# Reading the interface of a minibinder for a Pseudomonas C39 peptidase

The starting design is a 67-residue minibinder with three helices, and modeling cannot say reliably where it sits on its target, a peptidase C39 family protein from Pseudomonas.

Starting design: SLDEIVDDLFERADDLDQMEDAAGEFAELVEELLESGDPEAQRAKRLYKQHIERVKRNAAAFLAADQ

Target: MPVILASLLWLSACSGPALSPSVQALPESVELSGVPFFQQRAYQSAPATLASLLTAQGEVITPGLLEKPLHLPEDEKGLPERIVEVANRHGLVGYPLQPNLDALLVQVAAGNPVLVHLDEGWLGSPRFALLIGYDRMKRHVILRAGAERRVQMTFSDFLGDWREGGHWAVLLQSPVNVPANVDRARWLQGADALDRAGQANAAAVARRQVGG

Folding the sequences together gives this model.
């Protein structure tokens, strides 16, 4: 059996997930700043990540104050939807992202932290994290896990855990801060959710950003 | 005093990472003051919002310099 088989294995090990040409036009590496960090307590990932996003908007909030609105620790079911609902009640627009790495990296390059749901498999617990950076040369993402300022994962490991977490990714951000390459209809659905959450002024601001 | 605590937090903020850590500590301080009914709680909230605006301004300047 010739060396060709060993060479094919080598190529497979080096290939990793492919990036589109549009991502190749982005900066080679990005690490976002201005995302507050809660380091002094052990926090559950959902309240910790949401607190970081709300704190970045000037909200006086801590992960502990978010546990009850999120129905924690008693009820972890439906937590991805509940995070968005709580964020909407605080005036943040929810904008779901498409289930591919390119969609996430585009937002990070535009200055937008991405909230993701990860599942590490058999003995791991599902967890929420903020995608705040990437390095295309080293092929890794940079995550803020709420209690951990900086976690690096390879693209392959991230994509695996993200898939197991349901390919769930969302922007939760100010109604004046329009996502990169915004889908107008999806943004307006987020504005409608703000109305339902009692945030009529924030909904109006969000609609104005896209003409309607 | 509140002013002394805020000044100490700001003296530690040599870079954006330290300013981000200070923001989390500041949020926790404001929460403690609100829960205790401290008369300084509302002033602490205002100072906190000023700090967040400062963090945003410095993060934008830092990002532009790294580009």
């Amino acid at each position: 059996m010739p060396v060709i088989l060993a060479s094919l294995l080598w190529l497979s090990a080096c290939s990793g997930p492919a990036l589109s040409p549009s991502v190749q036009a982005l900066p080679e590496s990005v690490e976002l700043s201005g995302v507050p960090f809660f380091q002094q307590r052990a926090y559950q990932s959902a309240p910790a990540t949401l607190a970081s996003l709300l704190t970045a908007q000037g909200e006086v909030i801590t992960p502990g104050l978010l546990e009850k609105p999120l129905h924690l620790p008693e009820d972890e079911k439906g937590l991805p939807e509940r995070i968005v609902e709580v964020a909407n009640r605080h005036g943040l627009v929810g904008y779901p992202l498409q289930p591919n790495l390119d969609a996430l990296l585009v937002q990070v390059a535009a200055g937008n932290p991405v909230l993701v749901h990860l599942d590490e498999g058999w003995l791991g617990s599902p967890r929420f994290a903020l995608l705040i950076g990437y390095d295309r040369m080293k092929r890794h993402v940079i995550l803020r896990a709420g209690a951990e300022r900086r976690v690096q994962m390879t693209f392959s490991d991230f994509l695996g855990d993200w898939r197991e977490g349901g390919h769930w990714a969302v922007l939760l951000q100010s109604p004046v801060n329009v996502p990169a390459n915004v889908d107008r209809a999806r943004w307006l659905q987020g504005a409608d959710a703000l109305d339902r959450a009692g945030q009529a002024n924030a909904a109006a601001v969000a609609r104005r950003q896209v003409g309607g | 005093s509140l002013d002394e605590i805020v000044d100490d937090l700001f003296e530690r903020a040599d870079d954006l990472d330290q300013m981000e850590d200070a923001a989390g500590e500041f949020a926790e301080l404001v929460e403690e003051l609100l829960e205790s009914g401290d008369p300084e709680a509302q002033r602490a909230k205002r100072l906190y919002k000023q700090h967040i605006e400062r963090v945003k301004r410095n993060a934008a300047a830092f990002l532009a310099a790294d580009q």

All structures are computed, and every verdict on binding is predicted by scoring a modeled interface rather than measured.

## 1. What does threonine do at position 21?

D21T scores below the starting design. The replacement removes a negative charge from the binder's second helix and adds a β-branched side chain, which helices tend to disfavor. Neither design docks reliably, so contacts cannot confirm a cause.

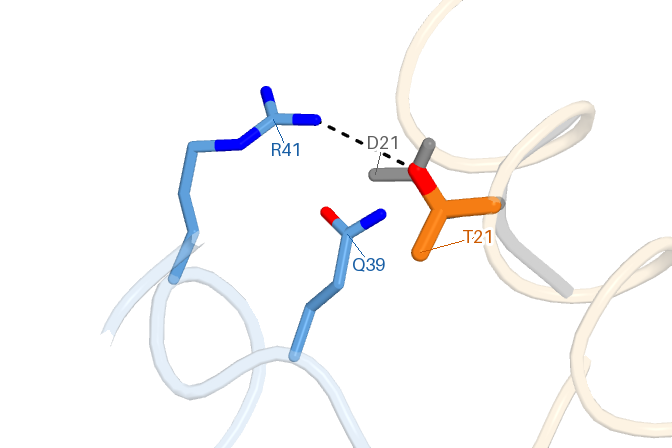
D21T near target Gln39 and Arg41, with the old binder laid onto the new pose (old side chain gray, new one orange, target residues blue). Here and below, any dashes link polar atoms that lie close in one sampled model; the discussion ignores those that don't recur across predictions.

## 2. How does threonine fare in place of Lys49?

K49T is predicted to bind worse than the start. Losing lysine may make the third helix less stable, but the binder's placement is uncertain before and after.

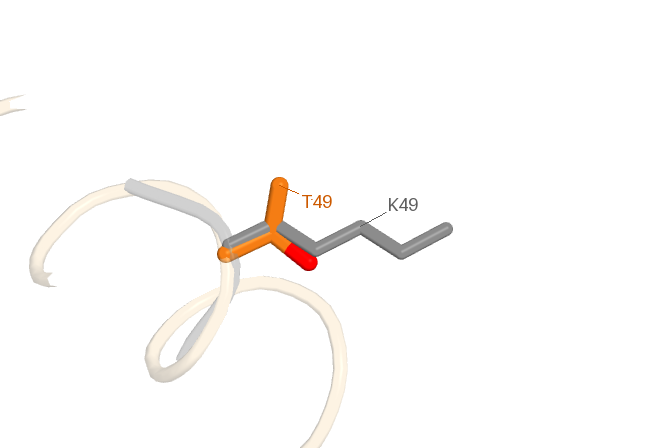
K49T, with the old binder laid onto the new pose and no target residue close enough to draw.

## 3. What if Asp17 becomes serine?

With D17S, the design is expected to be a weaker binder than the start. This loop position stays small and polar but loses its charge. There are no dependable contacts to explain the drop.

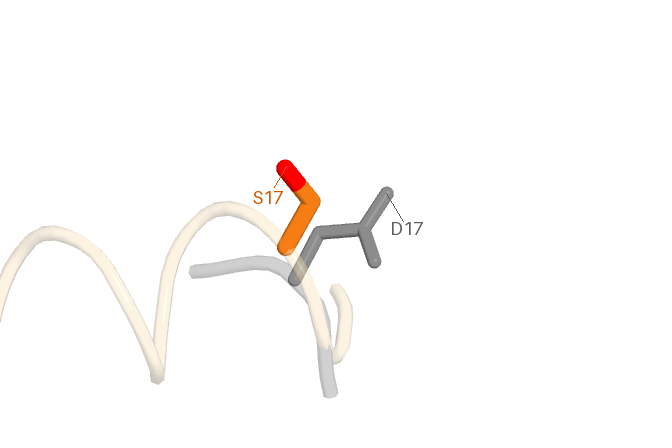
D17S, with the old binder overlaid on the new pose and no target residue in drawing range.

## 4. What happens when Gly24 gains a side chain?

G24D scores below the start. Aspartate adds bulk and charge to the second helix, and with neither design settling on the target, their effects cannot be told apart.

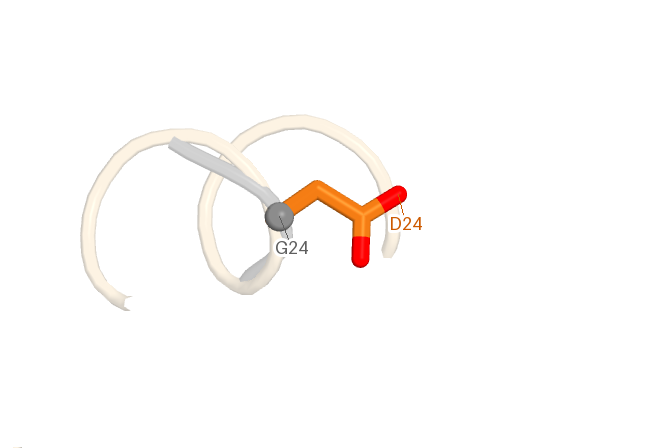
G24D, with the old binder superimposed on the new pose and no target residue near enough to show.

## 5. How does an aromatic ring suit position 34?

The prediction for L34F is worse binding than the start. Phenylalanine keeps this second-helix site hydrophobic but needs more room. Both placements are doubtful, leaving the reason open.

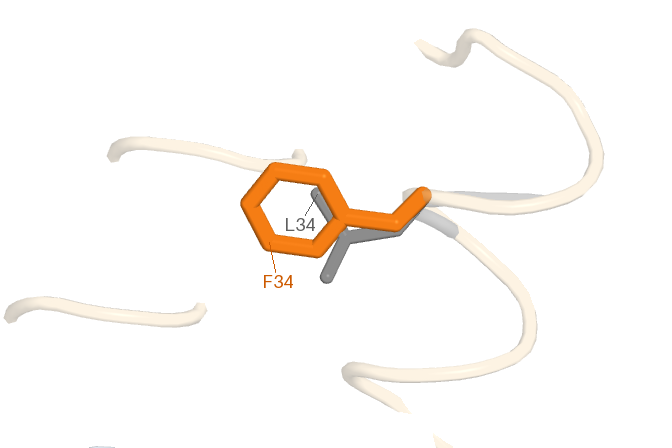
L34F, with the old binder laid onto the new pose and no target residue nearby to draw.

## 6. What if Tyr48 loses its hydroxyl?

Y48F also scores below the start, which remains the best design so far. The ring on the third helix stays, while its hydrogen-bonding group goes. Again, no trustworthy pose ties the result to a contact.

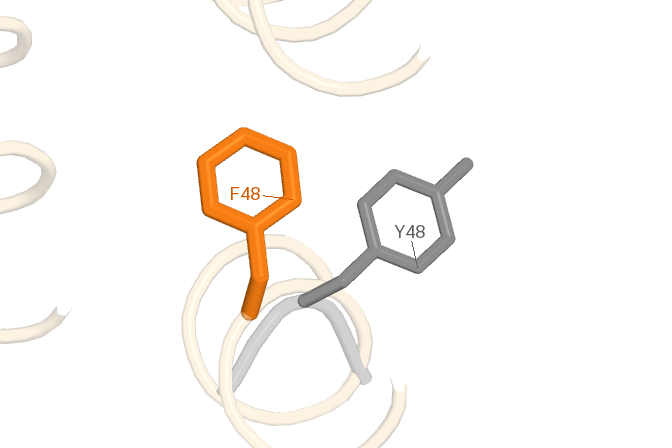
Y48F, with the old binder overlaid on the new pose and no target residue close enough to appear.

## 7. What does glutamine do at position 66?

D66Q scores far above the start and is carried forward. The binder now takes a well-defined position, with Gln66, near the end of its third helix, hydrogen-bonding to the backbone of target Glu31. Glutamine reaches farther than aspartate and can donate a hydrogen bond. Removing a negative charge near a target glutamate may also help.

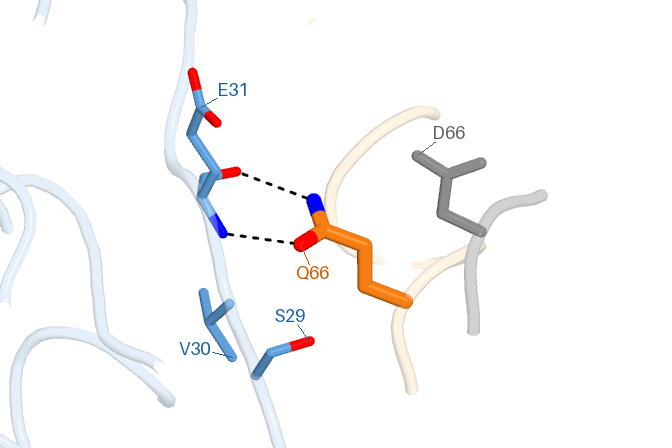
D66Q beside target Ser29, Val30 and Glu31.

## 8. How does tyrosine fare at position 17?

D17Y is predicted to bind far worse than the best design so far. In that design, binder Asp17 forms salt bridges from its loop to target Arg149 and Arg150, and it also rests against Arg149 and hydrogen-bonds to it through its own backbone. With tyrosine, the placement becomes uncertain again, plausibly because a bulky neutral ring cannot replace the charge pairing.

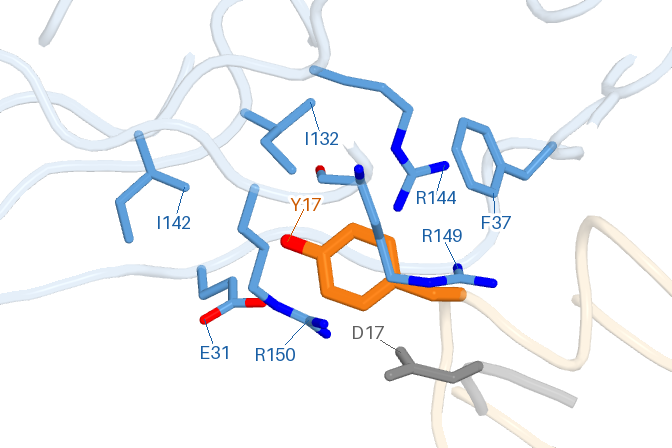
D17Y laid onto the earlier design's pose, with target residues including Arg144, Arg149 and Arg150.

## 9. What if binder Glu31 becomes valine?

E31V is expected to make a stronger binder, and it joins D66Q in the best design so far. The glutamate, on the second helix, hydrogen-bonds to target Thr62 and lies against Thr62 and Leu65. Valine gives up that bond but nestles against target Val60, Ile61, Thr62 and Leu65. Matching this largely hydrophobic patch seems to outweigh the contacts that binder Glu25 and Glu28 lose with target Gln40.

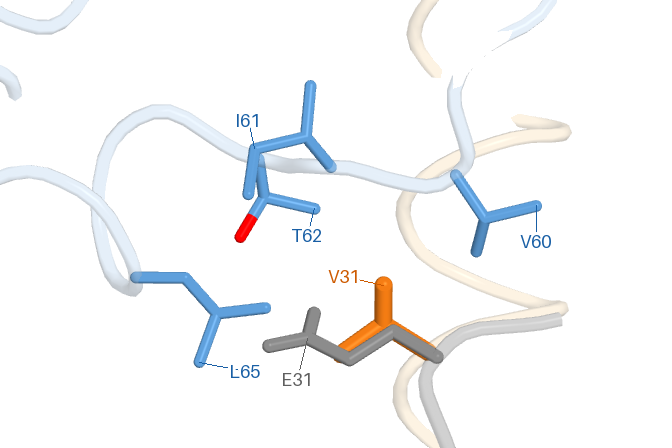
E31V with target Val60, Ile61, Thr62 and Leu65.

## 10. What does a shorter acid do at position 20?

E20D scores above the best design so far and is kept. On the second helix, either acid hydrogen-bonds to the backbone of target Gly34 and Val35, pairs backbone to backbone with Phe37, and forms a salt bridge with Arg144. Aspartate adds close contact with target Pro36 and Arg144, while giving up Ser33 and a salt bridge to Arg149. Binder Val55 also leaves target Gly34. The shorter side chain may simply fit this target loop more snugly.

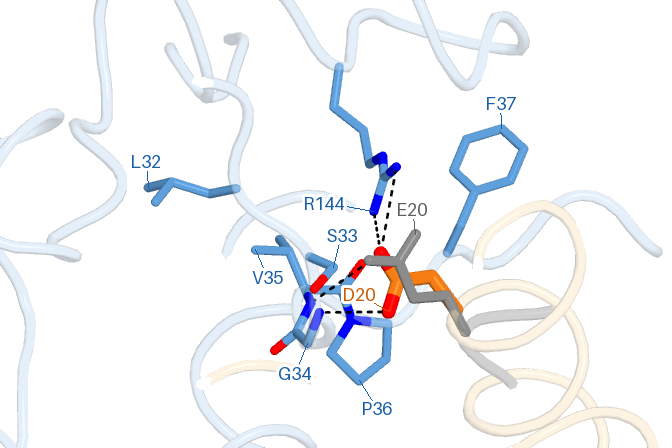
E20D with target Leu32 through Phe37 and Arg144.

## 11. How does valine suit position 35?

E35V scores about level with the best design so far and is not kept. Glu35, on the binder's second helix, only grazes target Leu65, and valine finds no lasting partner, so little seems to be at stake.

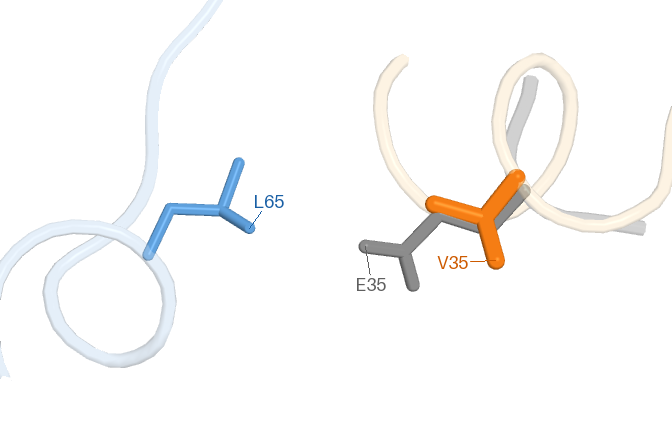
E35V near target Leu65.

## 12. What if Leu34 shrinks to valine?

L34V leaves predicted binding essentially unchanged, and leucine stays. Its faint contact from the second helix to target Val60 disappears, while binder Asp20 picks up target Ser33. Position 34 appears peripheral to the interface.

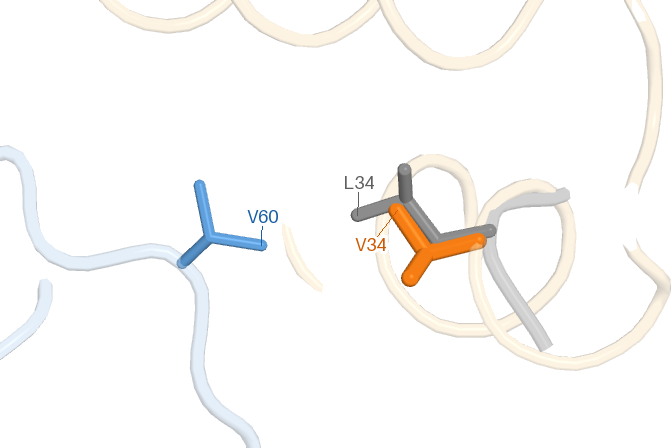
L34V near target Val60.

## 13. What if Val31 grows to leucine?

V31L scores far below the best design so far. Leucine still meets target Val60, Thr62 and Leu65 but misses Ile61. Elsewhere, binder Met19 and Asp20 lose packing against target Ser33 and Arg144, respectively, while binder Leu16, Asp17 and Val55 gain contacts. These distant changes suggest that the longer side chain shifts the binder's seating.

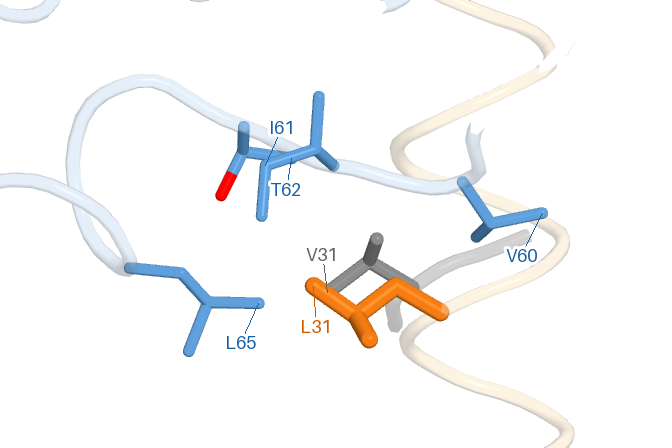
V31L with target Val60, Ile61, Thr62 and Leu65.

## 14. What does arginine do at binder position 62?

F62R is predicted to bind about as well as the best design so far and is not adopted. Phe62, on the third helix, just brushes target Glu31 and Ser33. Arginine lies against Glu31 and hydrogen-bonds to its backbone and to Ser33, while the backbone of binder Asp17 gains a bond to target Arg149. The cost of immobilizing arginine and stripping away its water may cancel these gains.

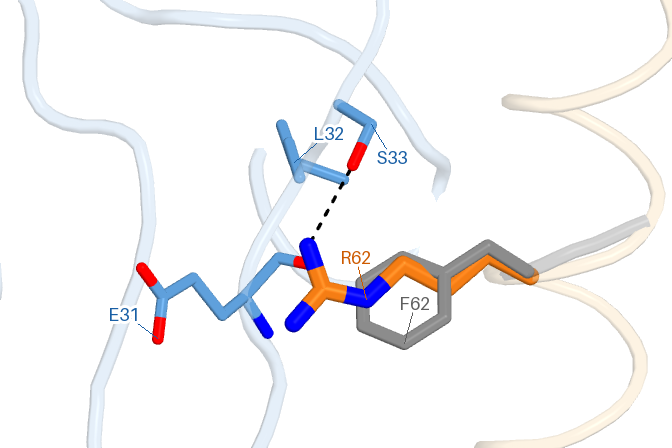
F62R beside target Glu31, Leu32 and Ser33.

## 15. What does a shorter acid do at position 28?

E28D is expected to be a weaker binder than the best design so far. Aspartate keeps the hydrogen bond from the second helix to target Tyr43 but no longer lies against Phe38 and Thr62, suggesting that glutamate's extra carbon matters. The distant contacts shift as they do with V31L, and binder Val31 also loses target Val60.

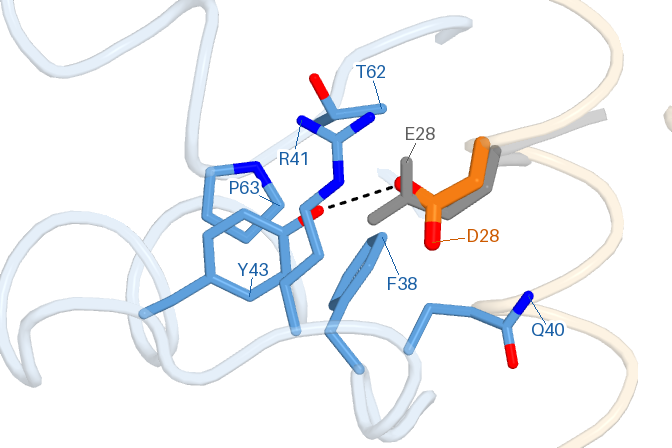
E28D with target residues including Phe38, Tyr43 and Thr62.

## 16. How does valine fare in place of Leu16?

L16V scores on a par with the best design so far and is not carried forward. Either loop residue only skims target Ser33, which may be why the choice matters so little.

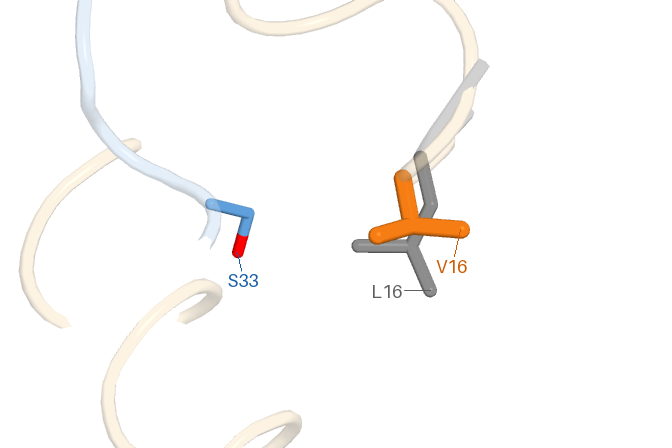
L16V near target Ser33.

## What this target wants from a binder

The best design overall is E20D + E31V + D66Q, which has a confidently modeled interface and is predicted to bind far better than the start.

Final design: SLDEIVDDLFERADDLDQMDDAAGEFAELVVELLESGDPEAQRAKRLYKQHIERVKRNAAAFLAAQQ

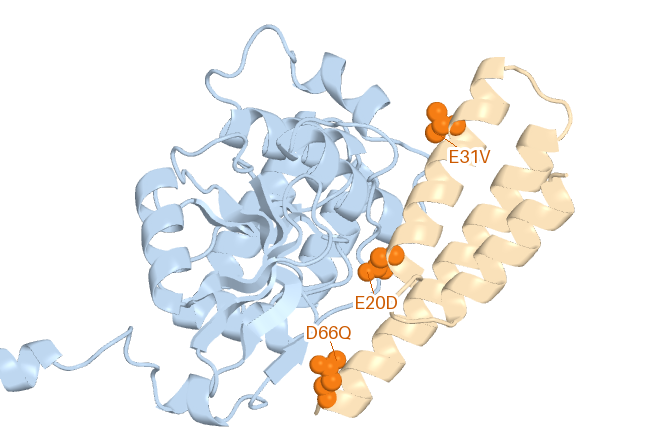
The final complex, with the target pale blue, the binder pale orange and the side chains of E20D + E31V + D66Q as orange spheres.

Along the binder's second helix, the predictions favor a short acid at position 20 for the target's Gly34 to Phe37 loop and Arg144, a longer acid at 28 to span Phe38, Tyr43 and Thr62, and a compact valine at 31 for the patch around Val60 and Ile61. Binder Asp21 adds a salt bridge to target Arg149.

On the third helix, they favor neutral glutamine at 66 for the backbone of target Glu31. They also favor retaining binder Tyr48, which in the final model lies along target Gly58 to Val60 and hydrogen-bonds to the Glu59 backbone.

The predictions argue against leucine at 31, aspartate at 28, and serine or tyrosine at 17, although Asp17 is not among the final model's steady contacts. Replacements at the fringe (L16V, L34V, E35V and F62R) change little. At the center, side-chain length appears to count alongside chemistry, since a single carbon at position 20, 28 or 31 changes predicted binding.